# Swaps in a minibinder against a lipase domain-containing protein

The target is a lipase domain-containing protein from Heterotremata, possibly a single domain of it: MMDSSSSCTALLVAEPGSLVILVDYWDLVTISRPYMMANTRQIANTTAQFIDLLVEERGVRLSKIHVIGFSLGGRISGLVGDRVKSGTLGRITGLDASYPWLPPKTKDEFLDASDAALVVTLRTSTIGSYSPPGHIDFHANGGHIQPGCSTWYLPKTAEQVCSHYRAVWIMVEAVRHGNSAFPACRCDSRESFVHHSCTCETVNHFGLSPNTSAHGNFQFSTNAAPPYSQPLEHKK

The starting design is a 69-residue minibinder: MKKKSKNKFKFIIISSEDSDSIDFDVDNIIIILIGKYDKSFISKLKKKKKVEVFNFDSPSEIKKKFKKI

The site centers on two target strands, Leu19 to Asp24 and Ile65 to Phe70, and a helix bearing Thr46, Phe50 and Leu53. The binder's first strand pairs with both target strands, and its second runs along target Val20 to Asp24. Its second helix lies against the target helix.

Structures and outcomes here all come from computation, with nothing measured. Each trial is compared with the parent sequence, the best design so far, which changes only when a variant improves on it.

## Trial 1: I12E

I12E is predicted to weaken binding. Binder Ile12 makes a backbone hydrogen bond with target Ile68, while the glutamate variant cannot be placed reliably. A charge may be hard to accommodate among these largely nonpolar strands.

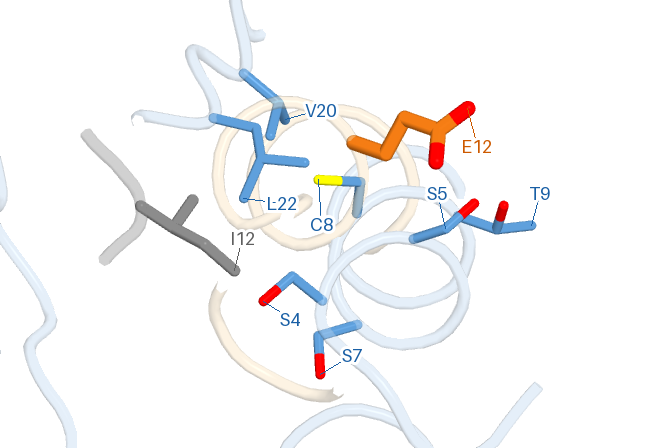
I12E laid onto the earlier pose near target Cys8, Val20 and Leu22, with the old side chain gray, the new one orange and target residues blue. Only one of the repeated predictions is pictured each time, with dashes for its possible hydrogen bonds; the description keeps to bonds found in a majority of the models.

## Trial 2: F66I

F66I leaves predicted affinity about the same. Binder Phe66 covers target Phe50, Leu53, Leu54, Glu57 and Arg58. In a shifted pose, isoleucine keeps Phe50, Leu53 and Arg58 and adds a backbone hydrogen bond to Arg58. The aromatic ring appears dispensable, but the swap is not kept.

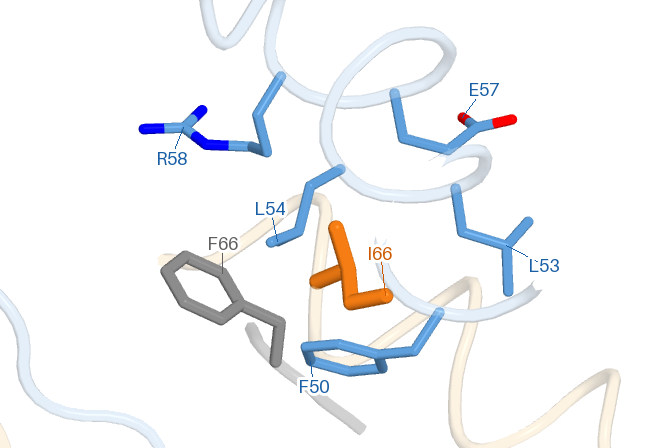
F66I beside target Phe50, Leu53 and Arg58, with the old binder laid onto the new pose.

## Trial 3: I62V

I62V is computed to be favorable and enters the parent sequence. Binder Val62 touches target Thr46, Gln49 and Phe50, just as isoleucine does, so the contacts do not explain the gain. The shorter side chain may let the helices sit together more easily.

In the new parent's model, the binder's first strand also has a different register, or alignment with its partner strands. Binder Ile12 now faces target Ile21, Ile51, Ile65 and Val67.

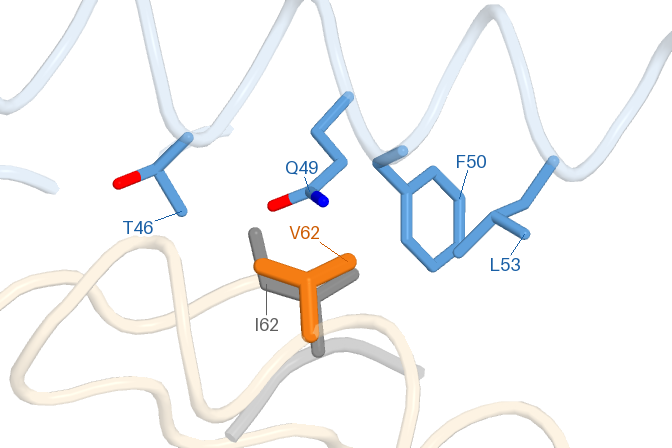
I62V beside target Thr46, Gln49, Phe50 and Leu53.

## Trial 4: I12N

With I12N, predicted affinity is lower. Binder Ile12 fills that nonpolar cluster and pairs with the backbone of target His66 and Ile68. Asparagine instead lies by target Val23 and Gly73 as the pose shifts. As with glutamate, a polar group seems a poor substitute on this strand.

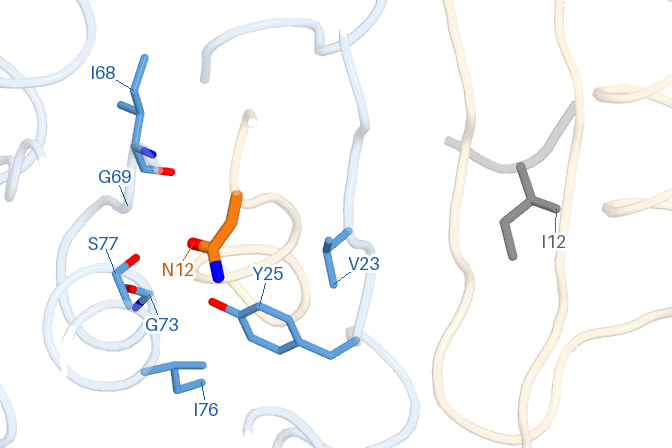
I12N near target Val23, Ile68 and Gly73, with the old binder laid onto the new pose.

## Trial 5: S16P

S16P is computed to be unfavorable. Binder Ser16 touches target Tyr25, and proline adds Trp26 and Val29. However, the pose moves, and binder Ile12 and Ile13 lose their backbone bonds to target Ile68 and Ile21. Proline's rigid backbone may disturb the strand just before it.

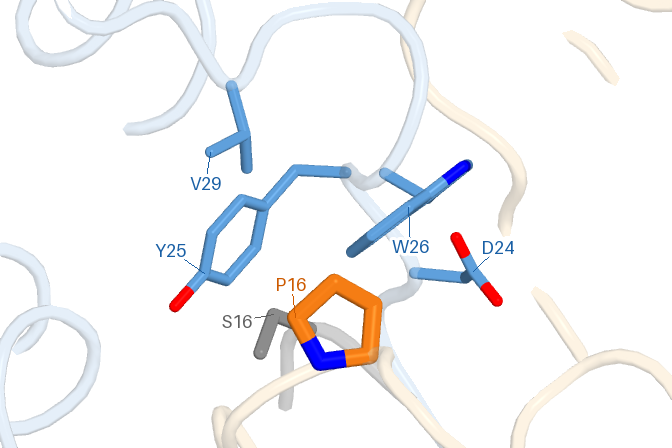
S16P beside target Tyr25, Trp26 and Val29.

## Trial 6: F9L/K10Y/I14Y

F9L/K10Y/I14Y is predicted to weaken binding greatly. In the parent, binder Phe9 touches target Lys64, and binder Lys10 lies against target Leu19, Val60 and Ile65. Binder Ile14 nestles among target Val23, Tyr25, Val67 and Ile76. The variant yields no trustworthy complex, so no single swap can be blamed.

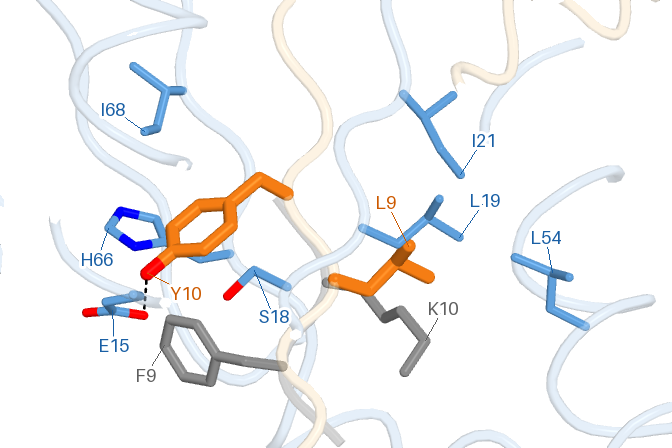
K10Y and F9L near target Glu15, Leu19, Ile21 and His66.

## Trial 7: K10F/E17D/K63I

Predicted affinity is lower for K10F/E17D/K63I. Binder Phe10 moves to a hydrophobic pocket around target Val23, Ile43 and Val67. Binder Asp17 forms salt bridges with target Arg61 and Lys64, while binder residue 63 trades target Leu53 for Gln49. These attractive contacts may not repay the backbone bonds that binder Ile12 and Ile13 lose in the shifted pose.

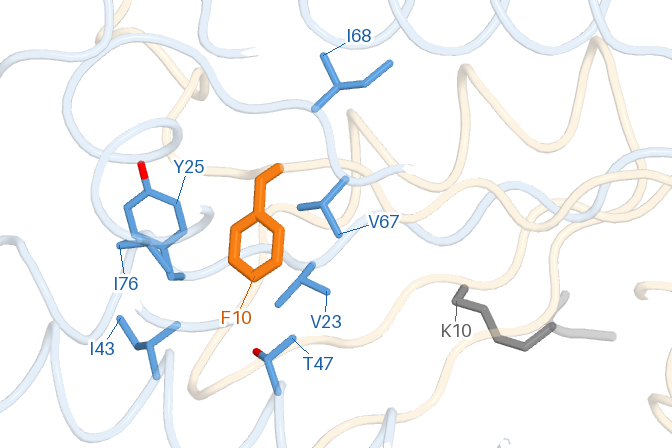
K10F near target Val23, Ile43 and Val67, with the old binder laid onto the new pose.

## Trial 8: S5Q/F11W/I12H

S5Q/F11W/I12H is computed to be unfavorable. The strand slips, carrying binder residue 11 from target Ser18, Val20 and His66 to Leu19, Ile21 and Ile65. Binder His12 hydrogen-bonds to target Glu15, away from the cluster that isoleucine fills, and binder Gln5 stays peripheral. The result fits a nonpolar preference at position 12 without isolating it.

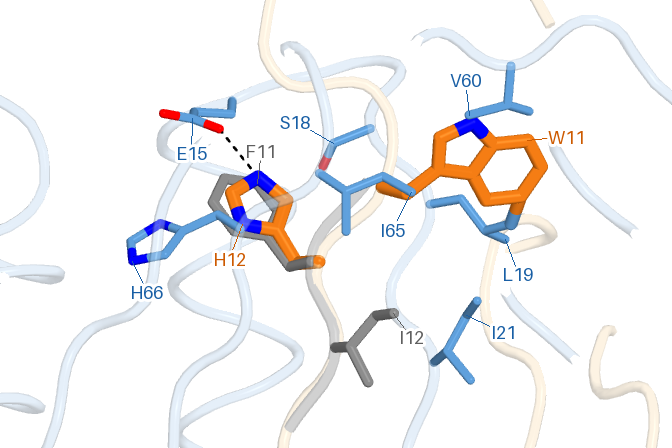
F11W and I12H near target Glu15, Leu19, Ile21 and Ile65.

## Trial 9: K8N/I12G/K36R

K8N/I12G/K36R lowers predicted affinity. Binder Asn8 loses a faint contact with target Lys64, and binder Arg36 preserves the backbone bond to target Asp27. Binder Gly12 gives up isoleucine's packing and strand pairing. Glycine has no side chain to bury and forms strands poorly, making it the likeliest cause.

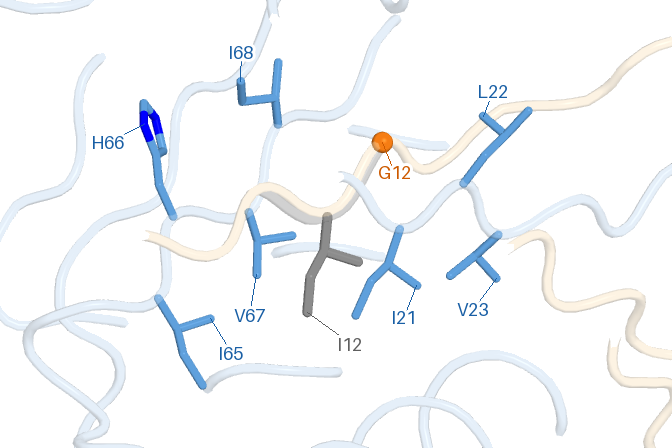
I12G near target Ile21, Ile65, Val67 and Ile68.

## Trial 10: I22R/F54W/F66L

I22R/F54W/F66L is predicted to weaken binding. Binder Arg22 loses light contact with target Ser4 and Leu22, while binder Trp54 still meets target Phe50. Binder Leu66 keeps target Leu53 and bonds through its backbone to Arg58, but leaves Phe50 and Leu54. Binder Val62 also loses target Thr46. Thinner coverage of the helix may contribute, though the swaps cannot be separated.

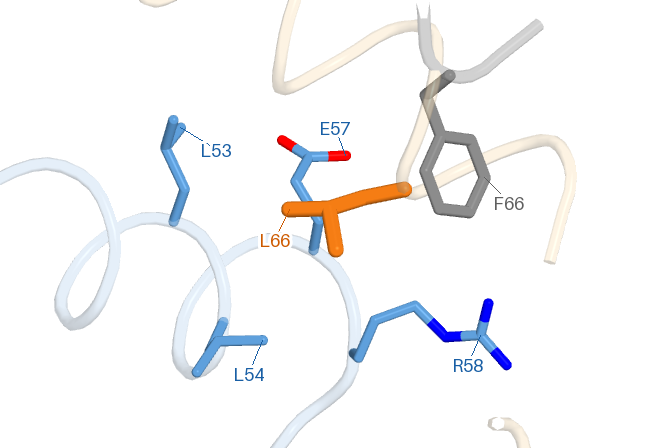
F66L beside target Leu53, Leu54 and Arg58, with the old binder laid onto the new pose.

## Trial 11: F11V

For F11V, predicted affinity is lower. Binder Val11 retains the backbone bonds to target Leu19 and Ile21 but loses the ring's contacts with Ser18, Val20 and His66. Strand pairing alone seems insufficient, and valine is probably too short to cover this surface.

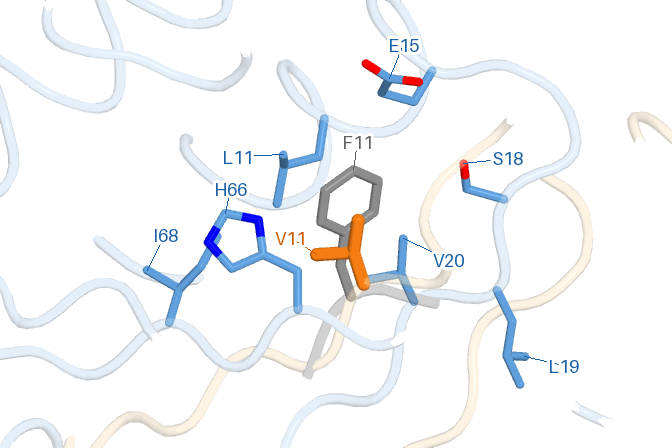
F11V near target Ser18, Val20 and His66.

## Trial 12: K10I/E17K/I69L

K10I/E17K/I69L is computed to be strongly unfavorable. In the parent, binder Lys10 pairs with target Lys64 and His66, while binder Glu17 and Ile69 only graze target Asp24 and Arg58, respectively. The variant has no dependable placement, leaving the cause unresolved.

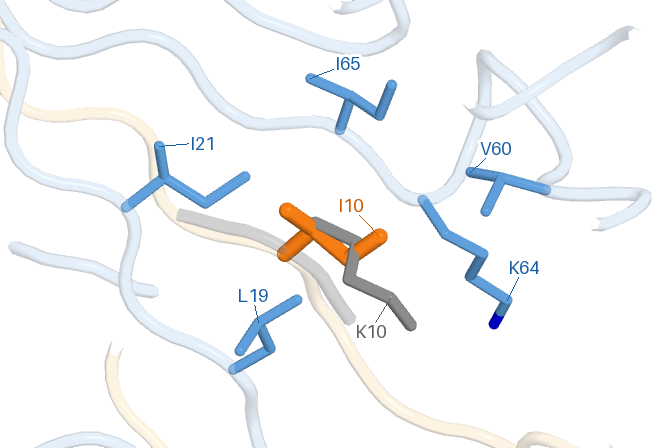
K10I near target Leu19, Val60, Lys64 and Ile65.

## Trial 13: K10E/D27F/F66T

K10E/D27F/F66T is computed to be roughly neutral and is not kept. Binder Glu10 relocates to target Val23 and Tyr25, and binder Phe27 gains target Leu19. Binder Thr66 holds only target Phe50 and Leu53, but binder Ile69 picks up target Leu54 and Arg58. Gains and losses may cancel, and position 66 again looks tolerant.

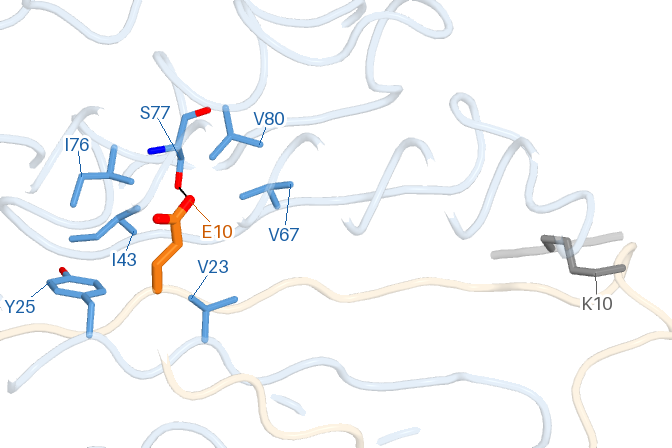
K10E near target Val23 and Tyr25, with the old binder laid onto the new pose.

## Trial 14: K8L/E17D/N28T

Predicted affinity is far lower with K8L/E17D/N28T. Binder Lys8 and Glu17 have only marginal contacts in the parent, whereas binder Asn28 hydrogen-bonds to the backbone of target Ser18 and Val20. Losing that asparagine could matter, but the variant's pose is too uncertain to tell.

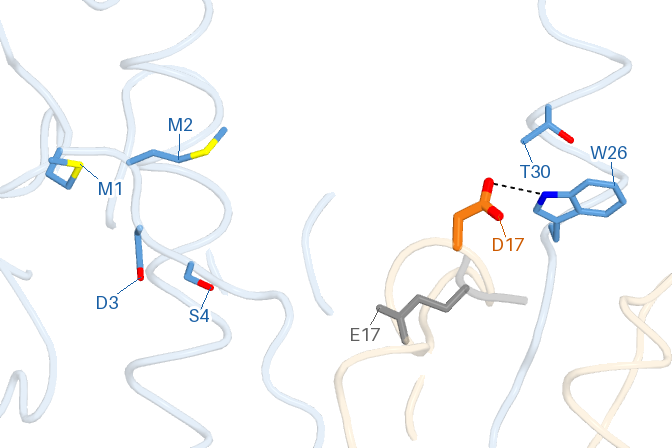
E17D near target Asp3, Ser4 and Trp26.

## Trial 15: I30L

I30L is predicted to weaken binding. Binder Leu30 keeps its backbone bonds to target Val20 and Leu22 and its contact with Ile21, but exchanges Leu19 for Phe50 as the pose shifts. Isoleucine branches close to the backbone, which generally suits strands and may fit this spot better.

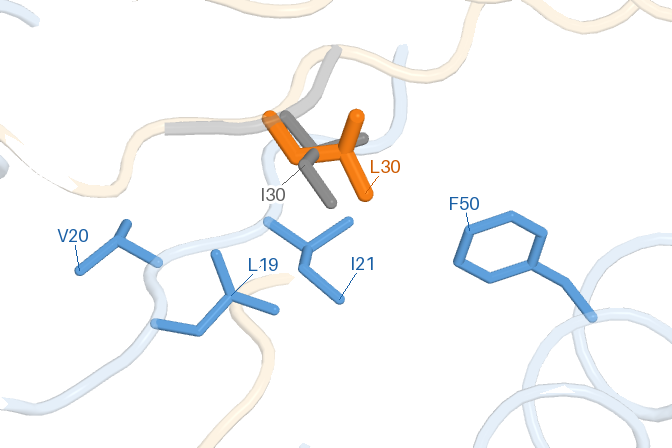
I30L beside target Leu19, Ile21 and Phe50.

## Trial 16: N7D/K10Y/I14Y

N7D/K10Y/I14Y is predicted to strengthen binding and becomes the parent sequence. Binder Asp7 gains a backbone bond to target Gly17, and the strand changes register. Binder Tyr10 leaves lysine's site to cover target Leu11, Ser18, His66 and Leu208 and hydrogen-bond to Glu15. Tyrosine, a ring with a hydroxyl, plausibly suits this mixed surface. Binder Tyr14 leaves isoleucine's pocket for target Ser4 and Phe70.

Both tyrosines also appear in trial 6, with F9L and without N7D. Here binder Phe9 gains target Leu19, so keeping it may matter, as may adding Asp7. No swap earns the credit alone.

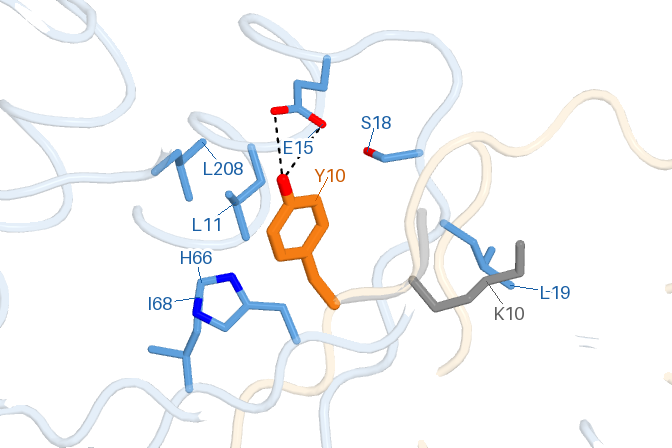
K10Y beside target Leu11, Glu15, His66 and Leu208.

## Trial 17: V26I

V26I is computed to be favorable and is kept. Binder Val26 rests against target Leu12, whereas isoleucine only brushes Thr9 and Leu12, so local contacts do not explain the gain. Elsewhere, binder Tyr10 and Ile12 gain target Ile68, and binder Tyr14 loses its backbone bond to target Val23 but hydrogen-bonds to Ser7. The benefit may be indirect.

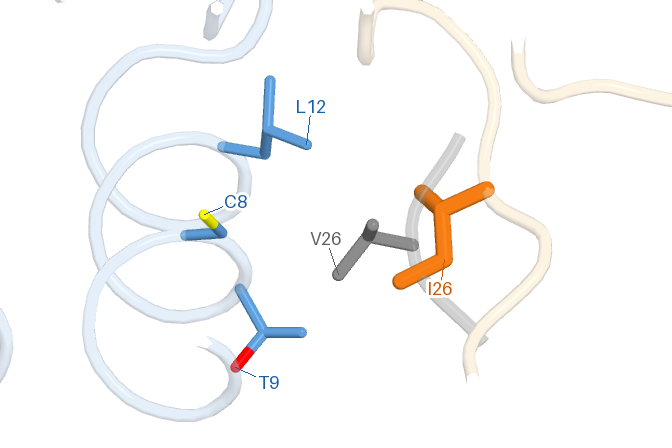
V26I near target Cys8, Thr9 and Leu12.

## What the predictions favor

The best design carries N7D/K10Y/I14Y/V26I/I62V, with a confidently modelled interface and much higher predicted affinity than the start: MKKKSKDKFYFIIYSSEDSDSIDFDIDNIIIILIGKYDKSFISKLKKKKKVEVFNFDSPSEVKKKFKKI

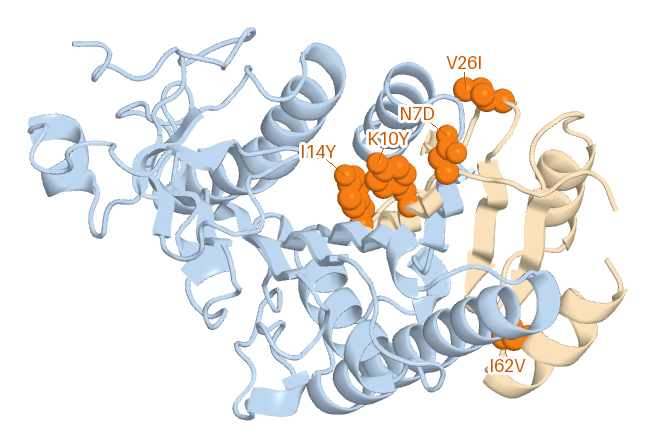
The final complex, with the target pale blue, the binder pale orange and side chains that differ from the start as orange spheres.

The predictions favor a binder strand that pairs with both target strands and presents large side chains on both faces. On one face, binder Phe9, Phe11 and Ile13 cover nonpolar target residues including Ile21, Ile65, Val67 and Val23. On the other, binder Tyr10, Ile12 and Tyr14 gather around target Ile68, with the tyrosines hydrogen-bonding to target Glu15 and Ser7.

Binder Asn28, Ile30, Ile32 and Ile34 pair along target Val20 to Asp24, with isoleucine preferred over leucine at position 30. Against the target helix, binder Phe54, Phe56, Val62 and Phe66 supply nonpolar cover around target Phe50. Valine is favored over isoleucine at binder position 62, while position 66 tolerates a smaller residue. Isoleucine is favored over valine at position 26.

The models argue against polar residues or glycine at binder position 12, valine at 11 and proline at 16. Because the first strand shifts register readily, its swaps are best judged together with their neighbors.